Mutations in a nanobody designed against a Luteibacter DUF4189 protein

The target was a DUF4189 domain-containing protein from Luteibacter, and the sequence used may represent a single domain of it.

Target sequence: MLASIGIAALITASCAWAQCATGVNTGGGNCVPPDASGMPGYQPAQGNVPPTPAPVWRDTWGAIVIDSATGGAGTVTDRDTKSDAIRDATRDCESHGATGCKVEMTYYNQCAAVAWGVGGHGIARGPDKAKAEDDAMLSCNESASQCKVVYSGCSLARRVQ

Starting nanobody (VHH) sequence: EVQLVESGGGLVQTGDSLRLSCAASGSTFRIFIMAWFRQAPGKQRELVARVTSNGRTTYADFAKVRFTISRDTAKQTVYLQMSSLRPEDTAVYYCAVRVFFVDYWGQGTQVTVSS

Backbone model:
């Protein structure tokens, strides 16, 4: 029985692990350098310029924190660590008076979005806001009605060399 | 899209009271925070008071004794009752609301307190 039950439970857990450690997640498990074609860091060929050293990139973390009972929320980007992002996004949520702030997602070196509807919500990560928003809406519509994007933002890798 | 309409401002004398109102419309989702800010000429905008959807209030120090914020959730309306008004309370008063991660601002209503 290759069956249905164990696979379904694992699918929901797997979505949280789509982040890239060193690059930008373009979906489907592919990670690319931030300077690849189609990314914000892309530079077209420069003619007779001498070779430059390989760039060095620093991870940046974002977090999204929501108090679903009150509608309170908080978010940050460009943090050095996952822990810093969680701490600062939670403080942002609490600074507005919410008391039930929960981490909805963390992400690094990519964009993220949250869609909210009646009866549920969806989250997604992606290489840009538009893709993250589209995927968040698809996720939201699987379980909810009247879904709308309520957040999108990016925490992209920073070139340090 | 959320729209905010302030009312209740005007010219009054020192010691008078005023009640500001702000009606919100167009929100599909629960409005988390409703708040009043003010901006006097040449000064930065500052919080006066805010109230969350679960009724928790926060006041600036200058407002804590003389002003009261309240909201009517059924009408999606927030009020600022201002008592014992002073000339330094002269400012444009702005309604603001927060829905999840987005802040919306009203156009402002002038309050002028004469000596």
């Amino acid at each position: 029985m290759l069956a249905s039950i164990g696979i379904a439970a694992l699918i929901t857990a797997s979505c949280a692990w789509a982040q890239c450690a060193t690059g930008v997640n373009t979906g489907g498990g592919n990670c690319v350098p931030p300077d690849a074609s189609g990314m914000p860091g892309y530079q077209p060929a420069q003619g007779n310029v001498p070779p430059t050293p390989a760039p060095v990139w620093r991870d940046t973390w974002g977090a999204i924190v929501i108090d679903s009972a009150t509608g309170g929320a908080g978010t940050v980007t460009d943090r050095d660590t996952k822990s810093d992002a969680i701490r600062d996004a939670t403080r942002d949520c609490e600074s507005h008076g919410a008391t039930g702030c929960k981490v909805e997602m963390t992400y690094y070196n990519q964009c993220a979005a949250v869609a909210w509807g009646v009866g549920g919500h969806g989250i997604a990560r992606g290489p840009d806001k538009a893709k993250a928003e589209d995927d968040a809406m698809l996720s939201c519509n699987e379980s909810a009605s009247q879904c709308k994007v309520v957040y999108s933002g990016c925490s992209l890798a920073r070139r340090v060399q | 899209e959320v729209q905010l309409v302030e009312s209740g401002g005007g010219l009054v004398q020192t010691g008078d009271s005023l009640r500001l109102s702000c009606a919100a419309s167009g929100s599909t989702f629960r409005i988390f925070i409703m708040a009043w800010f003010r901006q006097a000429p040449g000064k930065q905008r500052e919080l006066v008071a805010r109230v969350t959807s679960n009724g928790r209030t926060t006041y600036a120090d200058f407002a804590k004794v003389r002003f009261t914020i309240s909201r009517d959730t059924a009408k999606q309306t927030v009020y600022l009752q201002m008592s014992s008004l002073r000339p330094e309370d002269t400012a444009v008063y702005y309604c603001a609301v927060r829905v999840f991660f987005v802040d919306y601002w009203g156009q402002g209503t002038q309050v002028t307190v004469s000596s």

The site comprised strand residues I64–I66, G71–T75, V114, W116, K148, V150 and Y151, helix residues D92, S95 and H96, and loop residues A69, T70 and G97–T99. Numbering is sequential along each chain and follows no antibody scheme. All structures and effects on binding are computational estimates, and none was measured. Each trial was compared with the working design, the best obtained up to that point. All mutations were in the binder.

Trial 1. After T28I/R50S/T52R/R98W, the binder was predicted to bind much more loosely. In the starting design, T28 in CDR1 hydrogen-bonded to target K148, and R98 in CDR3 both hydrogen-bonded to and lay against target H96. The CDR2 residues R50 and T52 only grazed the target helix. The variant could not be placed reliably. Loss of the polar contacts may have contributed, but the four mutations could not be separated.

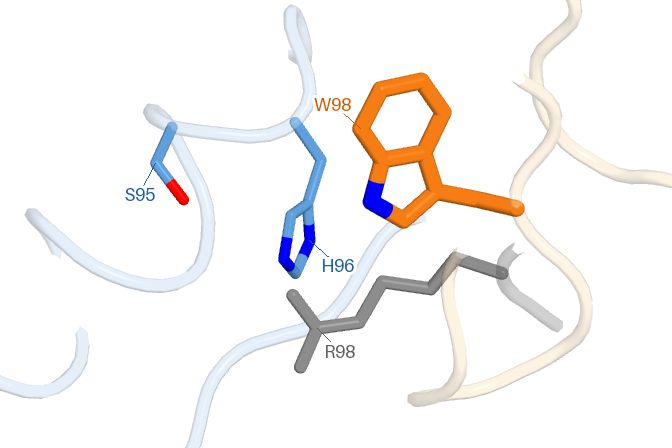
R98W is shown near target S95 and H96, with the old side chain in gray, the new one in orange and target residues in blue. In every panel, a dashed line is a polar contact in that particular model; the discussion ignores those that don't recur across predictions.

Trial 2. Applied to the starting design, F29I/F32Y/S53Y/F100V was predicted to be detrimental to binding. Binder F29 and F100 had shared a nonpolar patch at target W116 and V150, F32 had covered target T70–G72, H96 and A98, and S53 had hydrogen-bonded to the target's T70 backbone. No dependable pose emerged. Isoleucine and valine offer less surface than a phenyl ring and may have covered the patch less well.

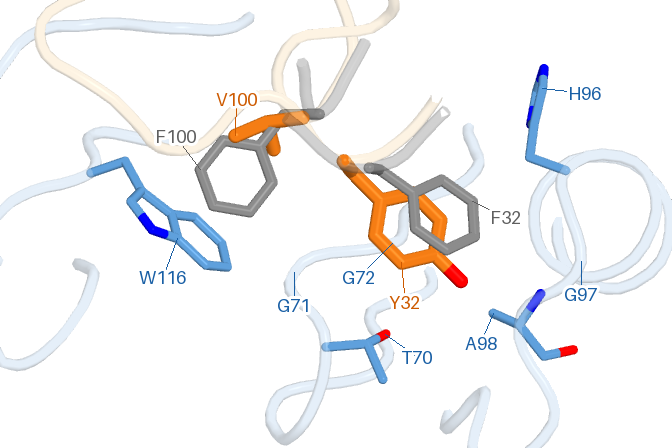
F32Y and F100V are shown with target T70–G72, H96–A98 and W116.

Trial 3. R98A had this predicted effect: it lowered affinity sharply. Alanine can neither reproduce the arginine's hydrogen bond to target H96 nor offer a long side chain to rest against its ring. Although the variant's position on the target was uncertain, this single mutation indicated that the modelled interface relied heavily on R98.

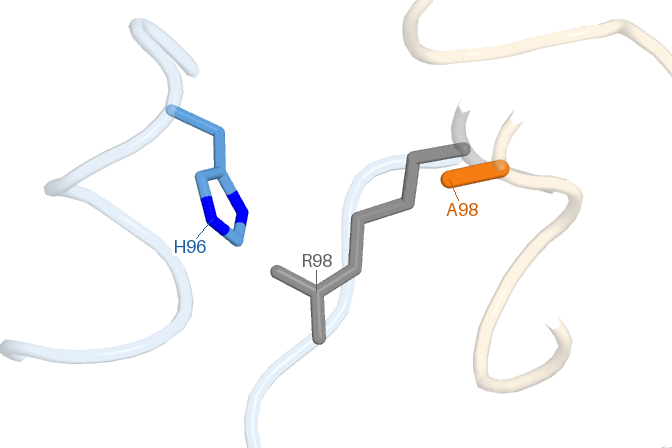
R98A is shown beside target H96.

Trial 4. S53D, within CDR2, disfavored binding in the model. The serine had hydrogen-bonded to the backbone of target T70, and the aspartate variant had no well-defined binding mode. A carboxylate is costly to strip of water and is repelled by backbone carbonyls, so a negative charge may have been ill suited to this loop.

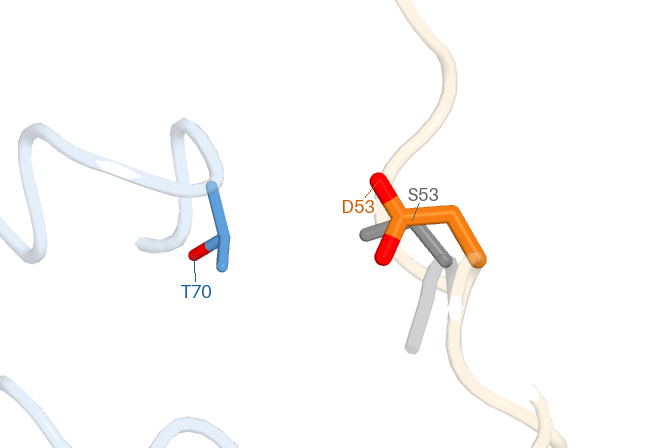
S53D is shown beside target T70.

Trial 5. Next came F29T/R30V/F100Y/F101Y, which tended to worsen predicted binding. Binder R30 had hydrogen-bonded to the backbone of target A69, while F101 had lain across target I64, I66, A73–T75 and Y151. The new complex was too uncertain to interpret. The tyrosines may have brought hydroxyl groups onto largely nonpolar surfaces, but the loss of the F29 ring or the R30 bond could equally have been responsible.

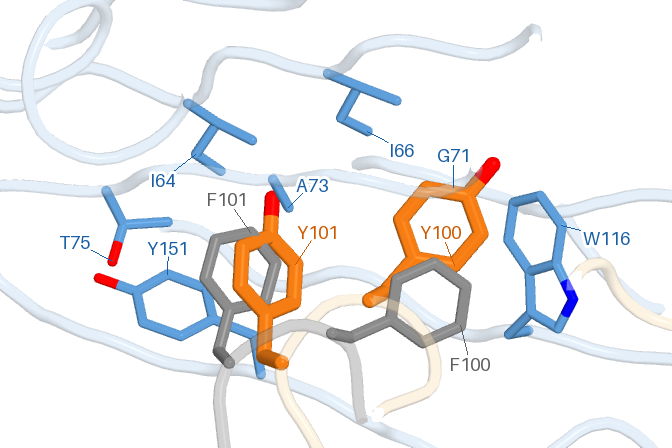
F101Y and F100Y are shown with target I64, I66, A73, W116 and Y151.

Trial 6. For F29R/R30S/R50S/R98S, the computed effect on binding was strongly unfavorable. A charged side chain replaced the ring that had rested on target W116, K148 and V150, and the arginines near the target's A69 loop and H96 were shortened to serine. No credible pose was found. Given trial 3, truncating R98 might have sufficed, so little could be concluded about the other positions.

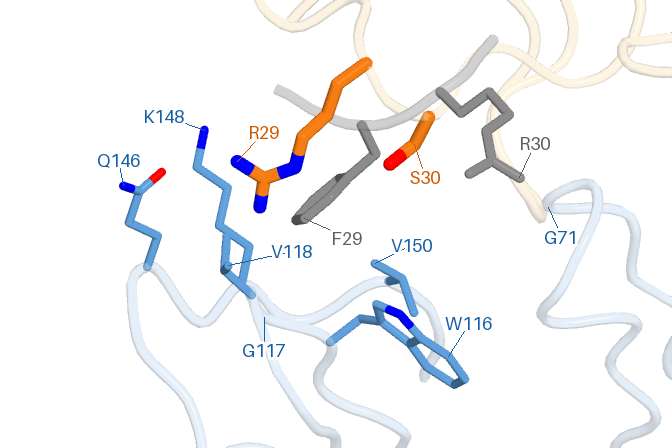
F29R and R30S are shown with target G71, W116, K148 and V150, the variant being overlaid on the earlier design's pose.

Trial 7. After F29P/F32Y/T52R/F100L, predicted binding was far weaker. Binder F29 and F100 lost the rings that had met target W116, F32 acquired a hydroxyl, and a long cation replaced T52 at the edge of target H96. Proline may also have altered the CDR1 backbone. With the variant's placement unresolved, the decline could not be traced to any one change.

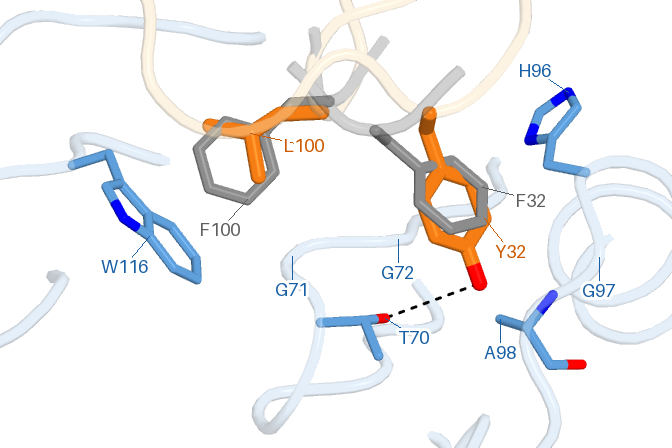
F32Y and F100L are shown with target T70–G72, H96–A98 and W116.

Trial 8. Applied to the working design, S53N/R56F/R98H/F101Y was predicted to be highly detrimental. Binder R56 had only brushed target G97 and T99, whereas S53, R98 and F101 had all made definite contacts. The model did not settle on a pose. Histidine is shorter than arginine and mostly uncharged, so it may have been a poor substitute beside target H96, although it was not tested alone.

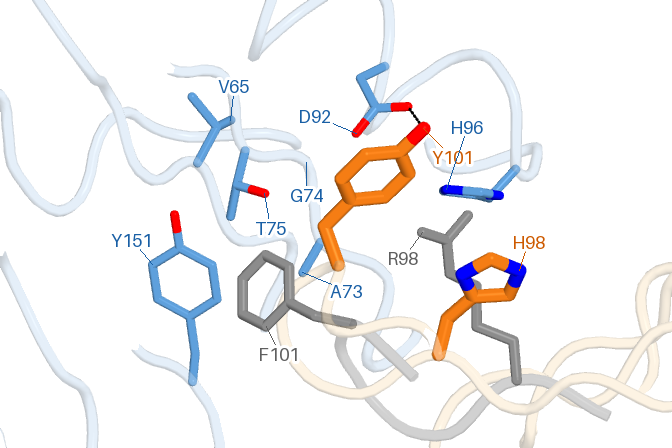
F101Y and R98H are shown with target A73–T75, D92, H96 and Y151.

Trial 9. F32H did the following: it greatly lowered predicted affinity. The phenylalanine had bridged the target's T70–G72 segment and its H96 and A98, and the histidine variant could not be positioned with any certainty. Glycines leave a flat stretch of backbone exposed, which a nonpolar ring can cover well. The smaller, more polar imidazole presumably suited this surface less.

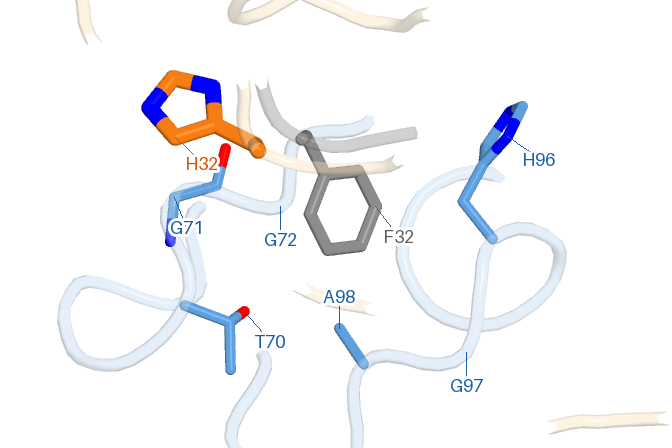
F32H is shown with target T70–G72 and H96–A98.

Trial 10. I33S, within CDR1, strongly favored binding in the model. The isoleucine had pressed against target H96, which the serine only grazed. Elsewhere, binder F32 and T52 gained contact with target G97, and R98 gained a hydrogen bond to the backbone of target A73, while the bond from S53 to the target's T70 backbone was lost. Removing a bulky, branched side chain may have let the neighboring residues settle more closely around H96. The I33S variant became the working design.

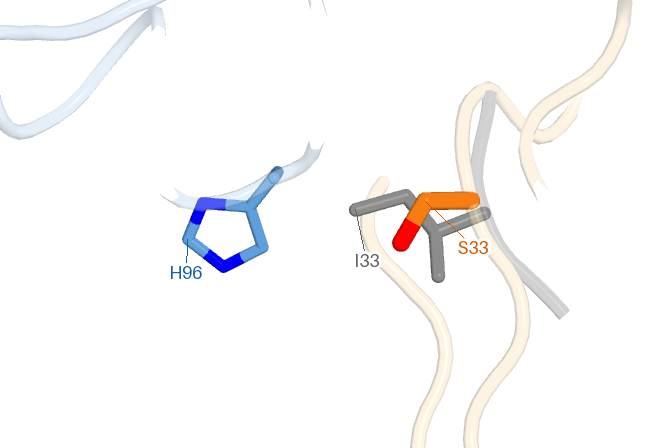
I33S is shown beside target H96.

Trial 11. The next mutation, R98Y, tended to worsen predicted binding. In the working design, R98 formed a salt bridge with target D92 in addition to its bonds to H96 and the A73 backbone. Tyrosine kept the A73 bond and lay against A73 and H96, but lost the salt bridge and the H96 hydrogen bond. A new contact between binder F101 and target V150 did not compensate. The position therefore seemed to need positive charge as well as reach.

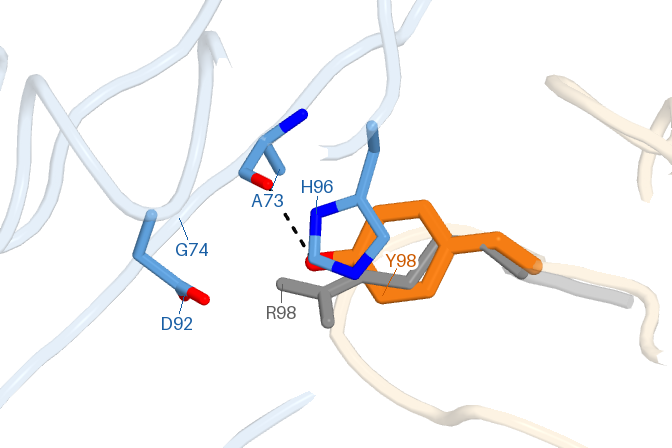
R98Y is shown with target A73, G74, D92 and H96.

Trial 12. For R50Y/F100Q/F101N/D103T, the computed effect was very unfavorable. In the working design, R50 hydrogen-bonded to the backbone of target S95, and D103 in CDR3 to target H96. Binder F100 and F101 covered the target's nonpolar strand surface, including I64, I66, V114 and W116. The variant yielded no trustworthy complex. Amides are poor replacements for phenyl rings on such a surface, though the changes at the two polar positions may also have mattered.

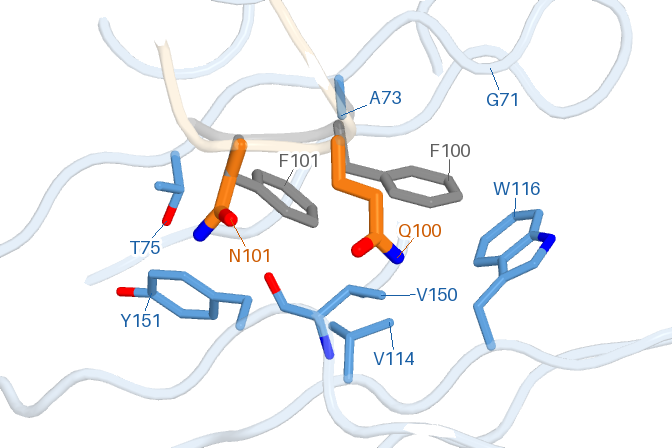
F101N and F100Q are shown with target A73, V114, W116, V150 and Y151, the variant being overlaid on the earlier design's pose.

Trial 13. After R50P, the binder was expected to bind more loosely. Proline still touched target H96 and also met G97, but the arginine's hydrogen bond to the S95 backbone was gone. Binder S33 gained contact with H96, while F32 lost its contact with G97. The added packing apparently could not replace a long hydrogen-bond donor at the end of the target helix, and proline may also have strained the binder's backbone.

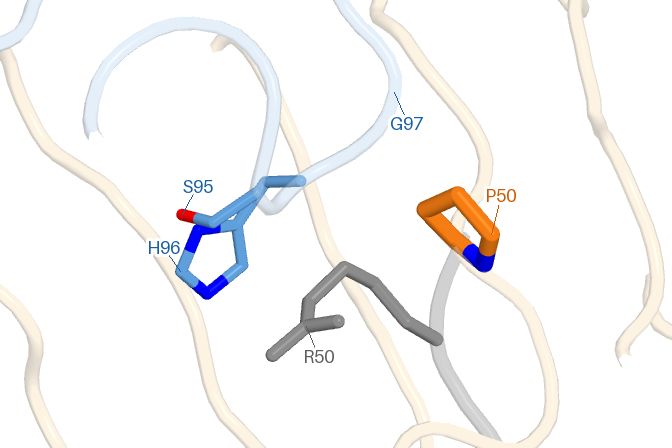
R50P is shown with target S95, H96 and G97.

Trial 14. Applied to the working design, D103R was predicted to be severely detrimental. Both aspartate and arginine hydrogen-bonded to target H96, so the contacts did not explain the result. One possibility was that reversing the charge crowded another cation into a region already occupied by binder R50 and R98.

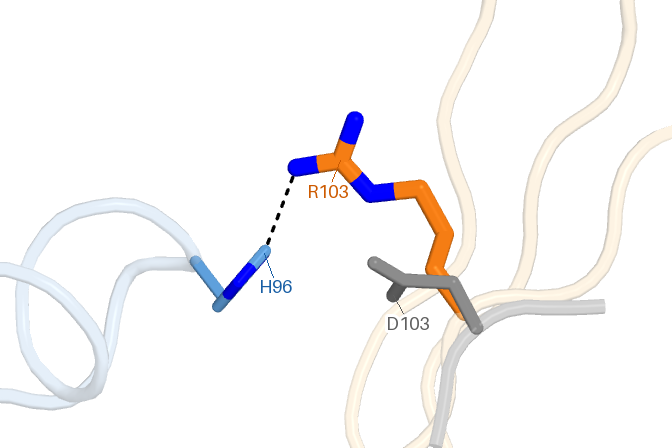
D103R is shown beside target H96.

Trial 15. V99A had this result: it lowered predicted affinity. Neither side chain at this CDR3 position made a persistent contact with the target, yet the interface shifted. Binder R50 lost its hold on target S95 and H96, and R56 lost a hydrogen bond to the G97 backbone. S33 and T52 gained contacts with H96, including a hydrogen bond from S33. The valine may thus have acted indirectly, by supporting the conformation of the binding loops.

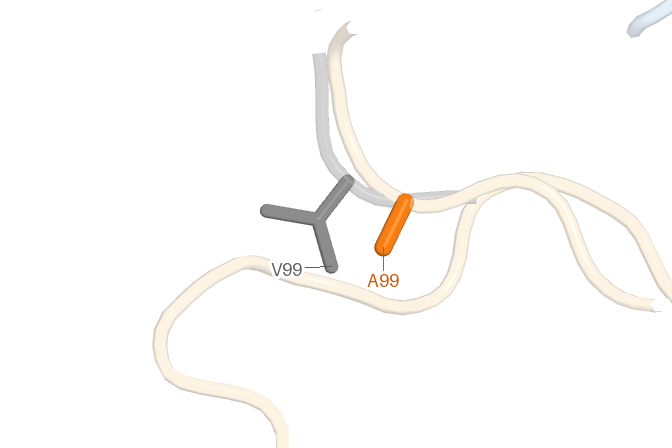
V99A is shown with no target residue close enough to be drawn.

Trial 16. F29Y/R50I/F100W/F101W, within the binding loops, strongly disfavored binding in the model. The phenylalanines on the target's strand surface were all enlarged, and isoleucine removed the side chain that had bonded to the target's S95 backbone. No reliable pose was obtained. The larger rings may not have fitted, but trial 13 showed that replacing R50 alone could be costly.

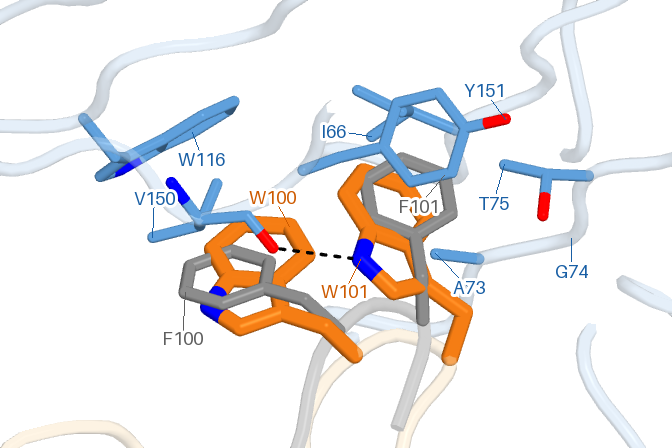
F101W and F100W are shown with target I66, A73–T75, W116, V150 and Y151.

Trial 17. Then came T28D/S53I/T58E/V99I, which tended to improve predicted binding. D28 retained the threonine's contact with target K148 and added a salt bridge to it. I53, like the serine, only skimmed target T70, E58 in CDR2 came lightly against target S95, and I99 remained without a lasting target contact. Binder F32 lost contact with target G71. The charge pair was the most evident explanation, but no variant isolated it. All four mutations were carried forward.

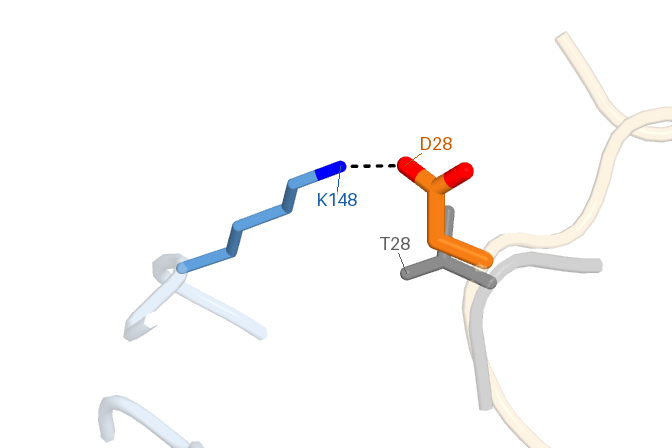
T28D is shown beside target K148.

The best design overall was that of trial 17, carrying T28D/I33S/S53I/T58E/V99I. Its interface was modelled with confidence, and it was predicted to bind far better than the starting design.

Final sequence: EVQLVESGGGLVQTGDSLRLSCAASGSDFRIFSMAWFRQAPGKQRELVARVTINGRTEYADFAKVRFTISRDTAKQTVYLQMSSLRPEDTAVYYCAVRIFFVDYWGQGTQVTVSS

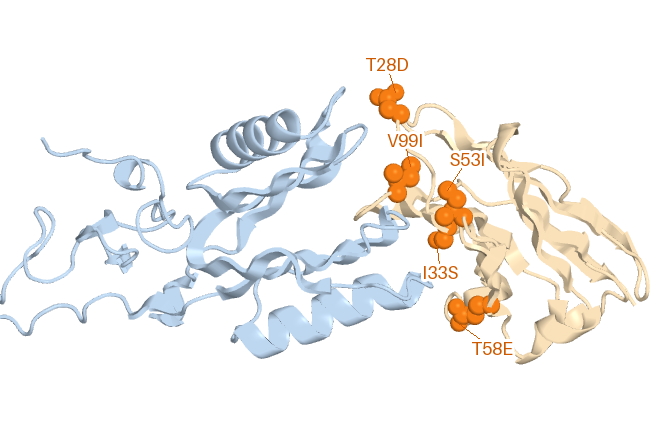
The whole final complex is shown with the target in pale blue, the binder in pale orange and the side chains that differ from the start as orange spheres.

Taken together, the predictions favored a binder that combined nonpolar cover of the target's strands with polar contacts around its H96. Binder F29 and F100 covered target W116 and V150, F101 covered the surface around target I64, I66, V114 and Y151, and F32 spanned target T70, G72 and H96–A98. Every variant that replaced one of these phenylalanines fared worse, although only F32 was tested alone.

Near the helix, the predictions favored arginine at binder position 98 to reach target D92 and A73, arginine at 50 for the target's S95 backbone, and aspartate at 103 beside target H96, with a small serine at 33 apparently leaving room. Aspartate at 28, facing target K148, was favored as part of a combination, and valine or isoleucine at 99 seemed to support the loops. The changes to avoid, according to the model, were shortening or neutralizing R98, reversing the charge at 103, placing histidine at 32, proline at 50 or aspartate at 53, and trimming position 99 to alanine.